Target: peptide methionine sulfoxide reductase MsrB.

Target sequence: MTDKIEKTDAEWKAELTPEQYKVARKHGTERPFANAYHDSKTPGTYVCVCCGQPLFESDTKYDSGTGWPSFWAPISEEAVGTTTDRSFFMTRTEVHCSKCEAHLGHLFPDGPAPTGQRYCMNSASMVLHEKQKDQEAS

Starting binder sequence: NELVELLEKEFEKTYKKAKKSKGDKEKYLDELYDLYHMLDYVGASKEIMKIAIEWIDEVEADLKAQ

Here is the predicted structure of the unmutated complex.
């Protein structure tokens, strides 16, 4: 079985843009409404920017009005892990890639049916692999 | 309501630090983004959220001018 990916902090910093590194490895937060995927409707699979693990399918993406891309479920429960995050008088559920522990965002209980979940994710932690048209040719 | 008011005060406090800072603006800006996210979750009014974005815009403009 593939275990967690381990690289040094220096190796990640060399592979990622400064913004990707800040968000995915150092737990930064990206700007609302001015990030790559907050309003994207493009079909495809969102993968971890660090290790490439599939995280979310576009068909679970929805417009939450929050300024960050939101999903009502991960591609599988095994794709993500969670940690309790306490800051600014609040407790939130942090979400990270299960394979390389890249920080992805936060999970909230105010999402839509069927799950009631809102995975509020940073675009900088993900790359959209667009659905290819040649997949439809057969 | 009370959580909204606490977060609003923290947002304003962090904004003021960001406006005064010479070397830590990016740090405070990241905190403002996170506080925006929290304000939205706790149901702050549209007027508050609009002001929050405007203040973020100001800090970002100041950072780019450095």
């Amino acid at each position: 079985m593939t275990d967690k990916i381990e690289k040094t902090d220096a190796e990640w910093k060399a592979e990622l843009t400064p913004e990707q590194y800040k968000v995915a490895r150092k737990h930064g937060t990206e700007r609302p409404f001015a990030n790559a995927y907050h309003d994207s409707k493009t079909p495809g699979t969102y993968v971890c920017v660090c290790c490439g693990q599939p995280l979310f399918e576009s068909d679970t993406k929805y417009d939450s009005g929050t300024g960050w891309p939101s999903f009502w479920a991960p591609i599988s429960e095994e794709a993500v892990g969670t940690t309790t995050d306490r800051s600014f008088f609040m407790t939130r559920t942090e979400v990270h890639c299960s394979k390389c522990e890249a920080h992805l965002g936060h999970l909230f209980p105010d999402g839509p049916a069927p799950t009631g979940q809102r995975y509020c994710m940073n675009s900088a932690s993900m790359v959209l692999h667009e659905k290819q048209k040649d997949q439809e040719a057969s | 309501n009370e959580l909204v008011e606490l977060l609003e005060k923290e947002f304003e406090k962090t904004y003021k630090k960001a406006k005064k800072s010479k070397g830590d603006k990016e740090k405070y800006l990241d905190e403002l983004y996170d506080l925006y996210h929290m304000l939205d979750y706790v149901g702050a009014s549209k007027e508050i959220m609009k002001i929050a974005i405007e203040w973020i815009d100001e800090v970002e403009a100041d950072l780019k001018a450095q």

All structures and changes in binding described here came from computation, and none was checked by experiment.

## Mutant 1: L7M and D57S

L7M with D57S left predicted binding essentially unchanged. In the binder's first helix, methionine lay against target F88 and M90, as leucine had. In helix 3, serine replaced the aspartate's salt bridge to target R31 with a hydrogen bond. Both positions kept their partners, which may explain the tolerance. The starting design remained the template for further edits.

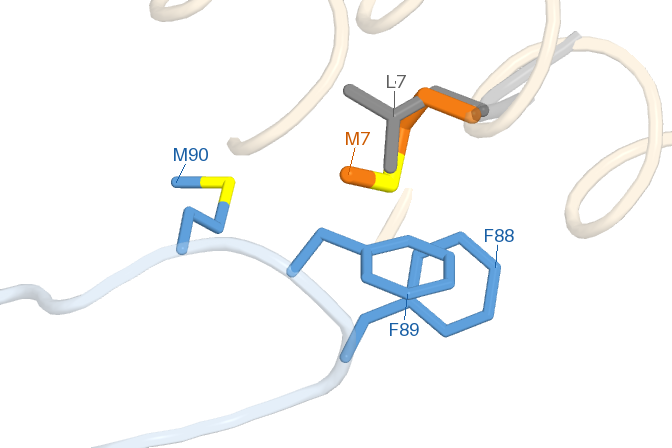
L7M beside target F88, F89 and M90, with the old side chain in gray, the new one in orange and target residues in blue. In every panel, a dashed line is a polar contact in that particular model; the text follows the consensus of the predictions, so the two can differ.

## Mutant 2: Y33F

Y33F was computed to be neutral and was not kept. With or without its hydroxyl, this helix 2 ring rested along the target loop formed by T29, E30, R31 and P32. The ring therefore seemed to supply the useful contact.

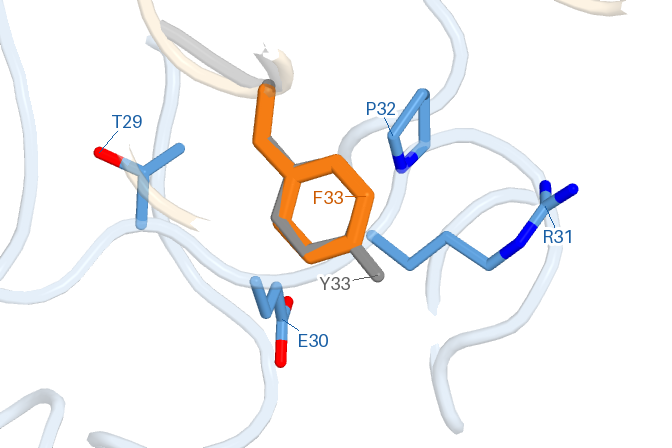
Y33F with target T29, E30, R31 and P32.

## Mutant 3: E31N and D34F

Together, E31N and D34F were predicted to destabilize the complex. In the template's helix 2, E31 only grazed target F88, while D34 formed a salt bridge with target R92. The mutant could not be placed reliably on the target, so its contacts were unknown. Loss of the charge pair was a plausible cause, though the two edits were not separated. Both were discarded.

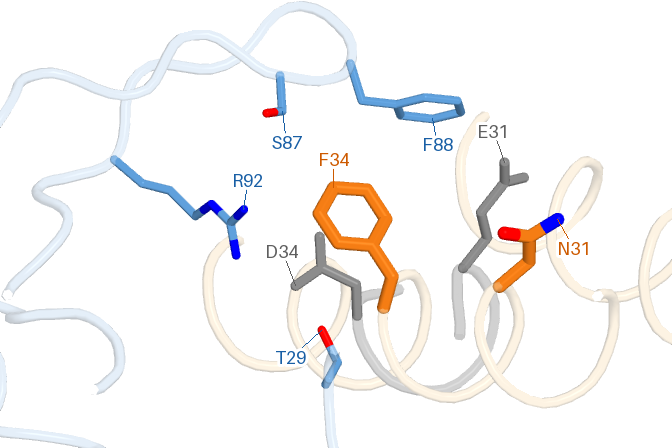
D34F and E31N with target T29, S87, F88 and R92.

## Mutant 4: E60L

Predicted binding stayed about level with E60L. The helix 3 glutamate had leaned on target R31 and paired with its charge, whereas leucine hardly reached it. Elsewhere, binder H37 gained a hydrogen bond to target R118. Either the salt bridge contributed little or the new bond offset its loss. The template stayed as it was.

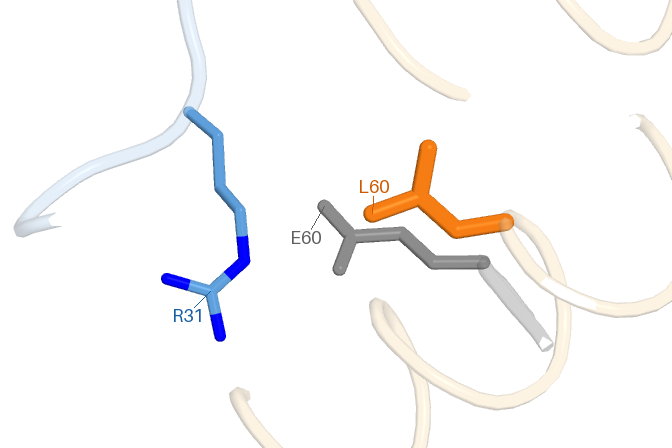
E60L beside target R31.

## Mutant 5: E60W

E60W made no appreciable difference to predicted binding and was set aside. Tryptophan lay against target R31 but could not form the glutamate's salt bridge. With two uncharged replacements tolerated, this bridge looked dispensable, at least with binder D57 still available to the same arginine.

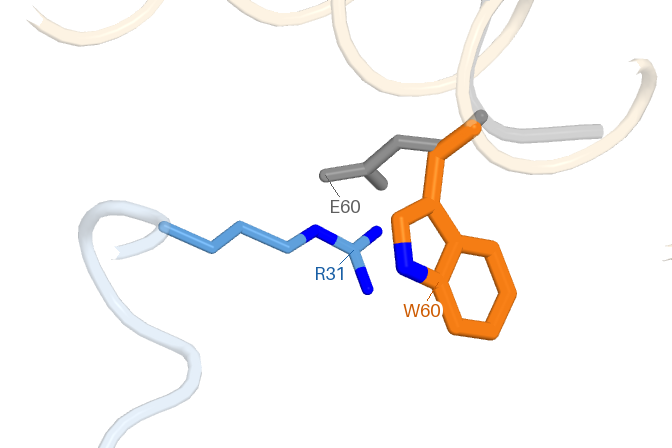
E60W beside target R31.

## Mutant 6: Y33F and I53M

Combining Y33F with I53M gave a better predicted binder. Binder F33 kept the tyrosine's contacts with target T29 through P32. In helix 3, M53 only brushed target R31, P32 and F33, just as isoleucine had. Since Y33F alone had been neutral, the gain probably depended on I53M, by itself or in combination, but the contacts did not explain it. Both edits entered the template.

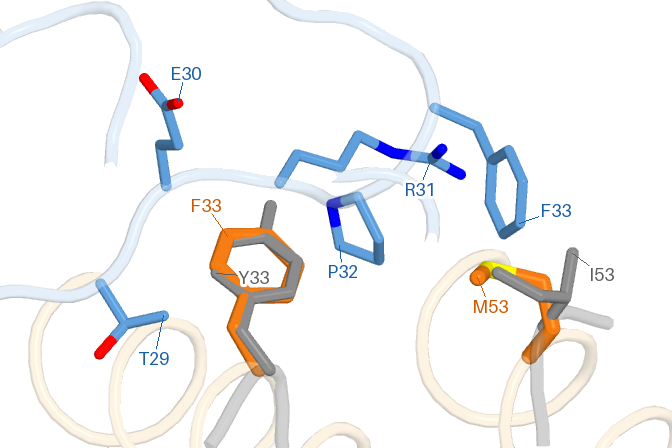
Y33F and I53M with target T29, E30, R31, P32 and F33.

## Mutant 7: D34W and M38Y

The helix 2 pair D34W and M38Y was computed to be unfavorable. W34 touched target F88, R92, H106 and F108 but gave up the salt bridge to R92. Of the methionine's target partners, F88, M90 and R92, Y38 kept only M90.

Binder L7, E26 and E31 picked up contacts, while binder Y36 lost target W68, and binder Y41 and V42 lost target M90. The two bulky rings may have disturbed the seating of the helix as well as removing a charge pair. Neither was carried forward.

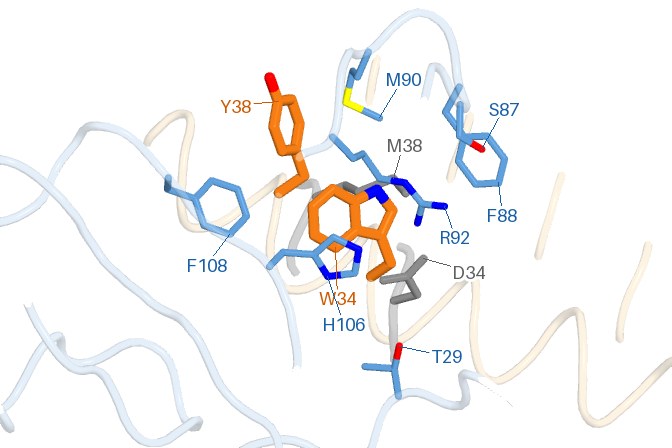
D34W and M38Y among target residues including F88, M90, R92, H106 and F108.

## Mutant 8: D30L and F33Q

With D30L and F33Q, predicted binding was about the same. Leucine gave up the aspartate's salt bridge to target K22 and only skimmed that residue, G28 and T29. Glutamine covered less of the target loop than the ring had, but stayed against R31 and hydrogen-bonded to the T29 backbone.

Binder E26 also met target K22 and binder D34 bonded to target T29, while binder E60 lost its packing against target R31. The new contacts may have balanced the losses. The template was retained.

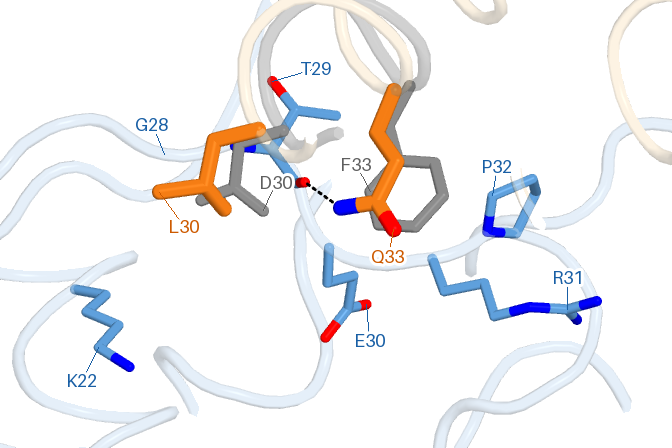
F33Q and D30L with target K22 and the stretch from G28 to P32.

## Mutant 9: E10R

E10R was predicted neither to stabilize nor to destabilize the complex, and was not adopted. The helix 1 side chain shifted its contact from target F88 to neighboring F89. Neither version formed a salt bridge with the target, which may be why reversing the charge mattered so little.

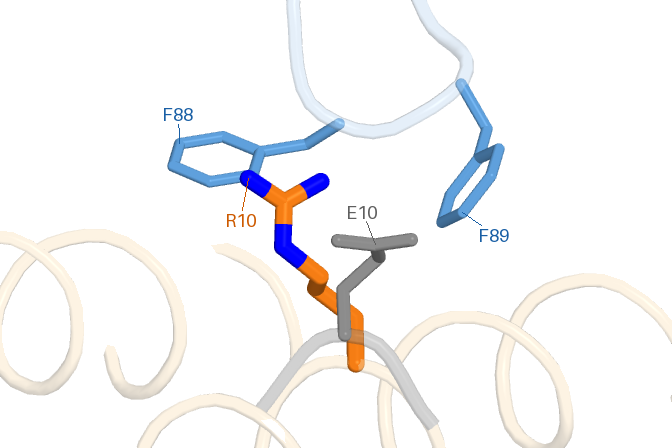
E10R with target F88 and F89.

## Mutant 10: H37Q

H37Q improved predicted binding greatly. In the template, this helix 2 histidine sat against target W68, F108 and C120. Glutamine kept the two aromatic contacts, left C120 and hydrogen-bonded to target R92. Binder D34 also gained a hydrogen bond to target T29, and binder E10 reached target F89.

A flexible amide may fit between the rings and the arginine more easily than a rigid imidazole. Histidine had also bonded to R92 in the starting design, so that bond alone was probably not the whole explanation. Q37 became part of the template.

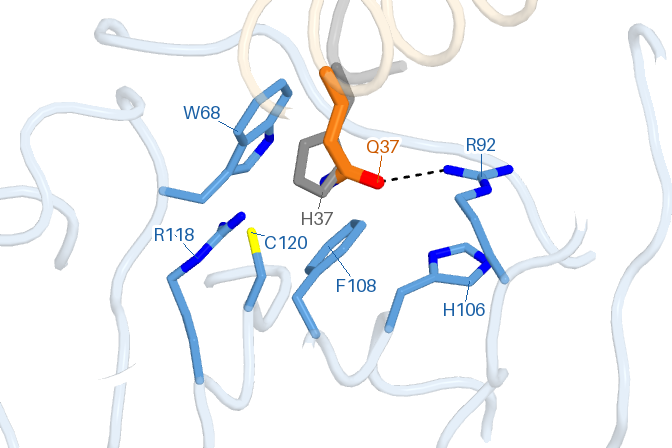
H37Q among target W68, R92, H106, F108, R118 and C120.

## Mutant 11: L6Y and E31M

L6Y plus E31M produced an equivalent predicted binder. In helix 1, tyrosine added target F88 to the leucine's contact with F89, while M31 in helix 2 largely withdrew from F88. Binder M53 settled against target F33, and binder E10 lost target F89. Packing seemed to have been redistributed without net benefit, and neither edit was kept.

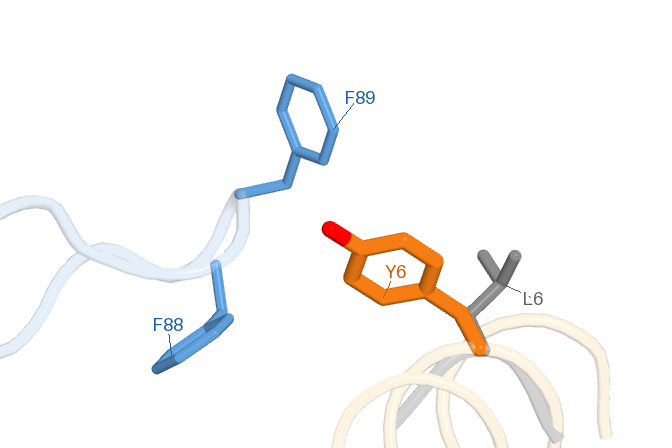
L6Y with target F88 and F89.

## Mutant 12: L3W and Q37Y

L3W and Q37Y were predicted to destabilize the complex severely. Near the binder's N terminus, tryptophan made fuller contact with target F89 than leucine had. Y37 lay against target W68, H106, F108 and C120 and bonded to the C120 backbone, but lacked the glutamine's hydrogen bond to target R92.

Binder E26 lost a salt bridge to target K22, and binder Y41 came away from target P109 and D110. Tyrosine may have been too large at position 37 for the rest of the helix to stay seated, although L3W could not be ruled out. Both edits were dropped.

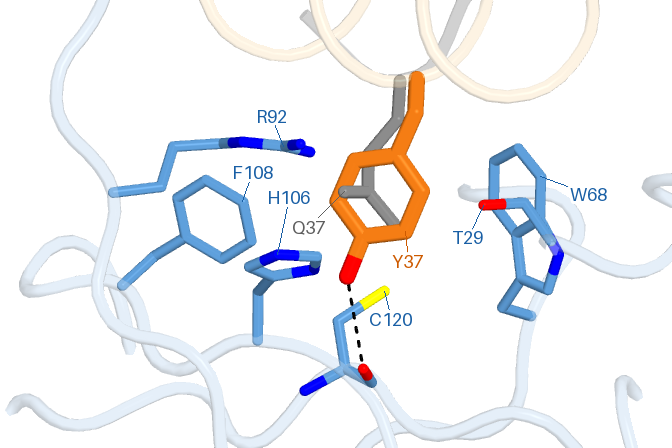
Q37Y with target T29, W68, R92, H106, F108 and C120.

## Mutant 13: D34W

On its own, D34W gave a far poorer predicted binder. Aspartate had hydrogen-bonded to target T29 and paired with the charge of target R92, whereas tryptophan merely rested on S87 and R92. Binder M38 lost target F88 and binder E10 lost target F89, though binder M53 gained target F33.

This single edit agreed with mutants 3 and 7, suggesting that a small carboxylate suited the site much better than an aromatic ring. The template kept D34.

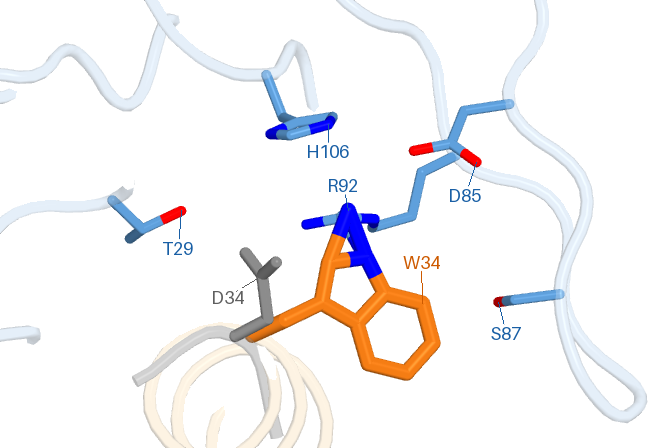
D34W with target T29, D85, S87, R92 and H106.

## Mutant 14: D30Y and D40L

D30Y with D40L was computed to be strongly favorable. Tyrosine gave up the salt bridge to target K22 but still lay against the lysine, and extended over target G28 and T29. Farther along helix 2, leucine made firm contact with target T66, which aspartate had scarcely reached.

Both edits exchanged a short acid for more packing surface, and either could have driven the gain. A broad ring may span the site at position 30 in a way that the leucine of mutant 8 could not. Binder Q37 also gained a hydrogen bond to target H106. This mutant became the template.

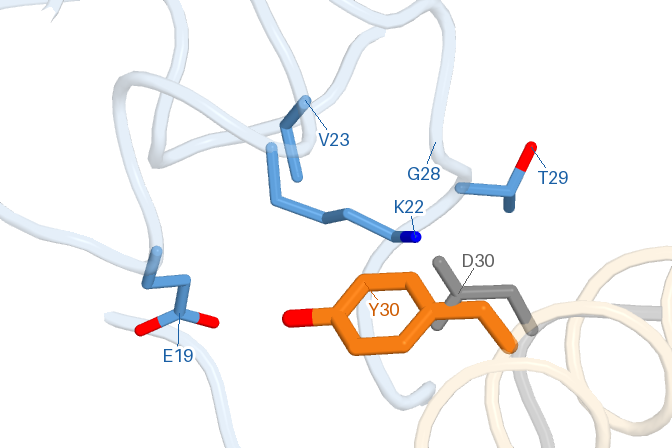
D30Y with target E19, K22, V23, G28 and T29.

## Mutant 15: M38K and Y41A

Predicted binding was effectively unchanged by M38K and Y41A. Lysine kept the methionine's contacts with target M90 and R92, lost F88 and brought a positive charge close to R92. Alanine retained target F108 but not the tyrosine's reach to M90, P109 and D110. Binder L7, E31 and L35 also left target F88, with L7 moving to F89. The contacts did not explain why these losses cost so little. The edits were not retained.

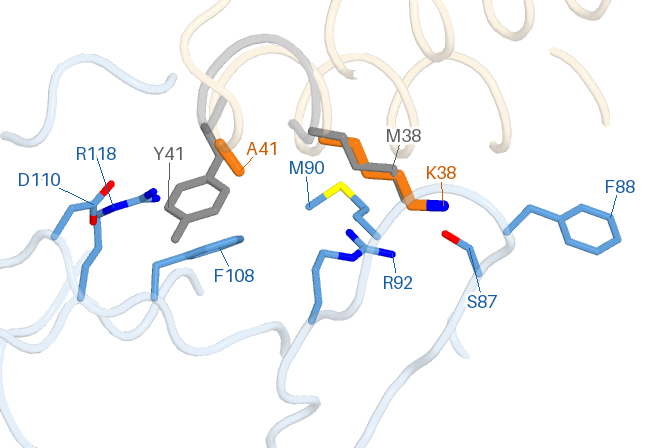
M38K and Y41A among target residues including F88, M90, R92, F108 and D110.

## Mutant 16: Y36L and M38E

Y36L together with M38E reduced predicted binding. The helix 2 tyrosine had spanned target P32, F33 and W68, and leucine reached only P32. E38 kept target M90 and gained a hydrogen bond to S87 and a salt bridge to R92, but lost F88. Binder L7 and E31 also lost target F88, and binder F33 lost target P32.

The new polar bonds apparently did not make up for lost packing against the target's rings, though neither edit could be blamed individually. The template stood.

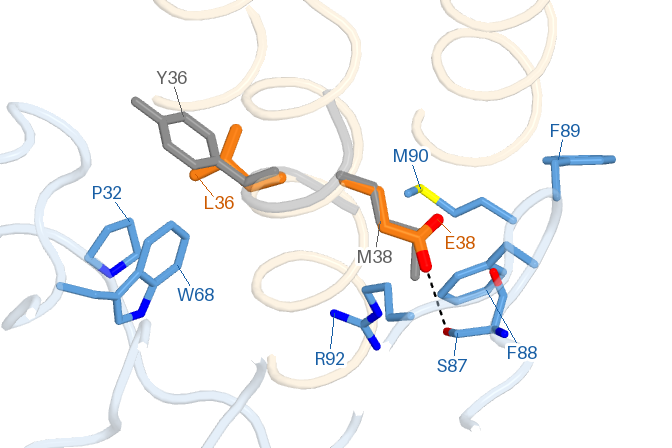
M38E and Y36L with target P32, W68, S87, F88, F89, M90 and R92.

## Final design

The best design was mutant 14, which carried Y33F, I53M, H37Q, D30Y and D40L. It was a far better predicted binder than the starting design, and its interface was modelled with confidence.

Final binder sequence: NELVELLEKEFEKTYKKAKKSKGDKEKYLYELFDLYQMLLYVGASKEIMKIAMEWIDEVEADLKAQ

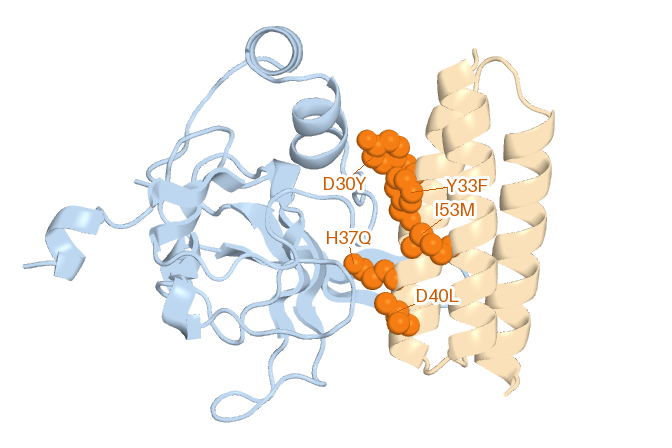
The whole final complex, with the target in pale blue, the binder in pale orange and side chains that differ from the start as orange spheres.

## What the predictions favored

Binder helix 2 carried most of the interface, around a compact polar center. The predictions favored aspartate at 34, linking target T29 and R92, and glutamine at 37, lying against target W68 and F108 while bonding to R92 and H106.

Around that center, the preferred design used aromatic and nonpolar side chains. Binder Y30 and L40, favored as a pair, covered target K22, G28, T29 and T66, and binder Y36 spanned target P32, F33 and W68. Binder L7, L35, M38 and V42 met the greasy patch at target F88 and M90. Methionine at 53 was favored alongside binder F33, for no evident structural reason. Binder positions 6, 7, 10, 33, 41, 57 and 60 tolerated replacements in the combinations tried.

The predictions argued most clearly against an aromatic ring at 34. Paired edits also cautioned against tyrosine at 37, tyrosine or glutamate at 38, and removing the ring at 36. Added bulk was favored on the flanks of helix 2, with the two central positions kept compact and polar.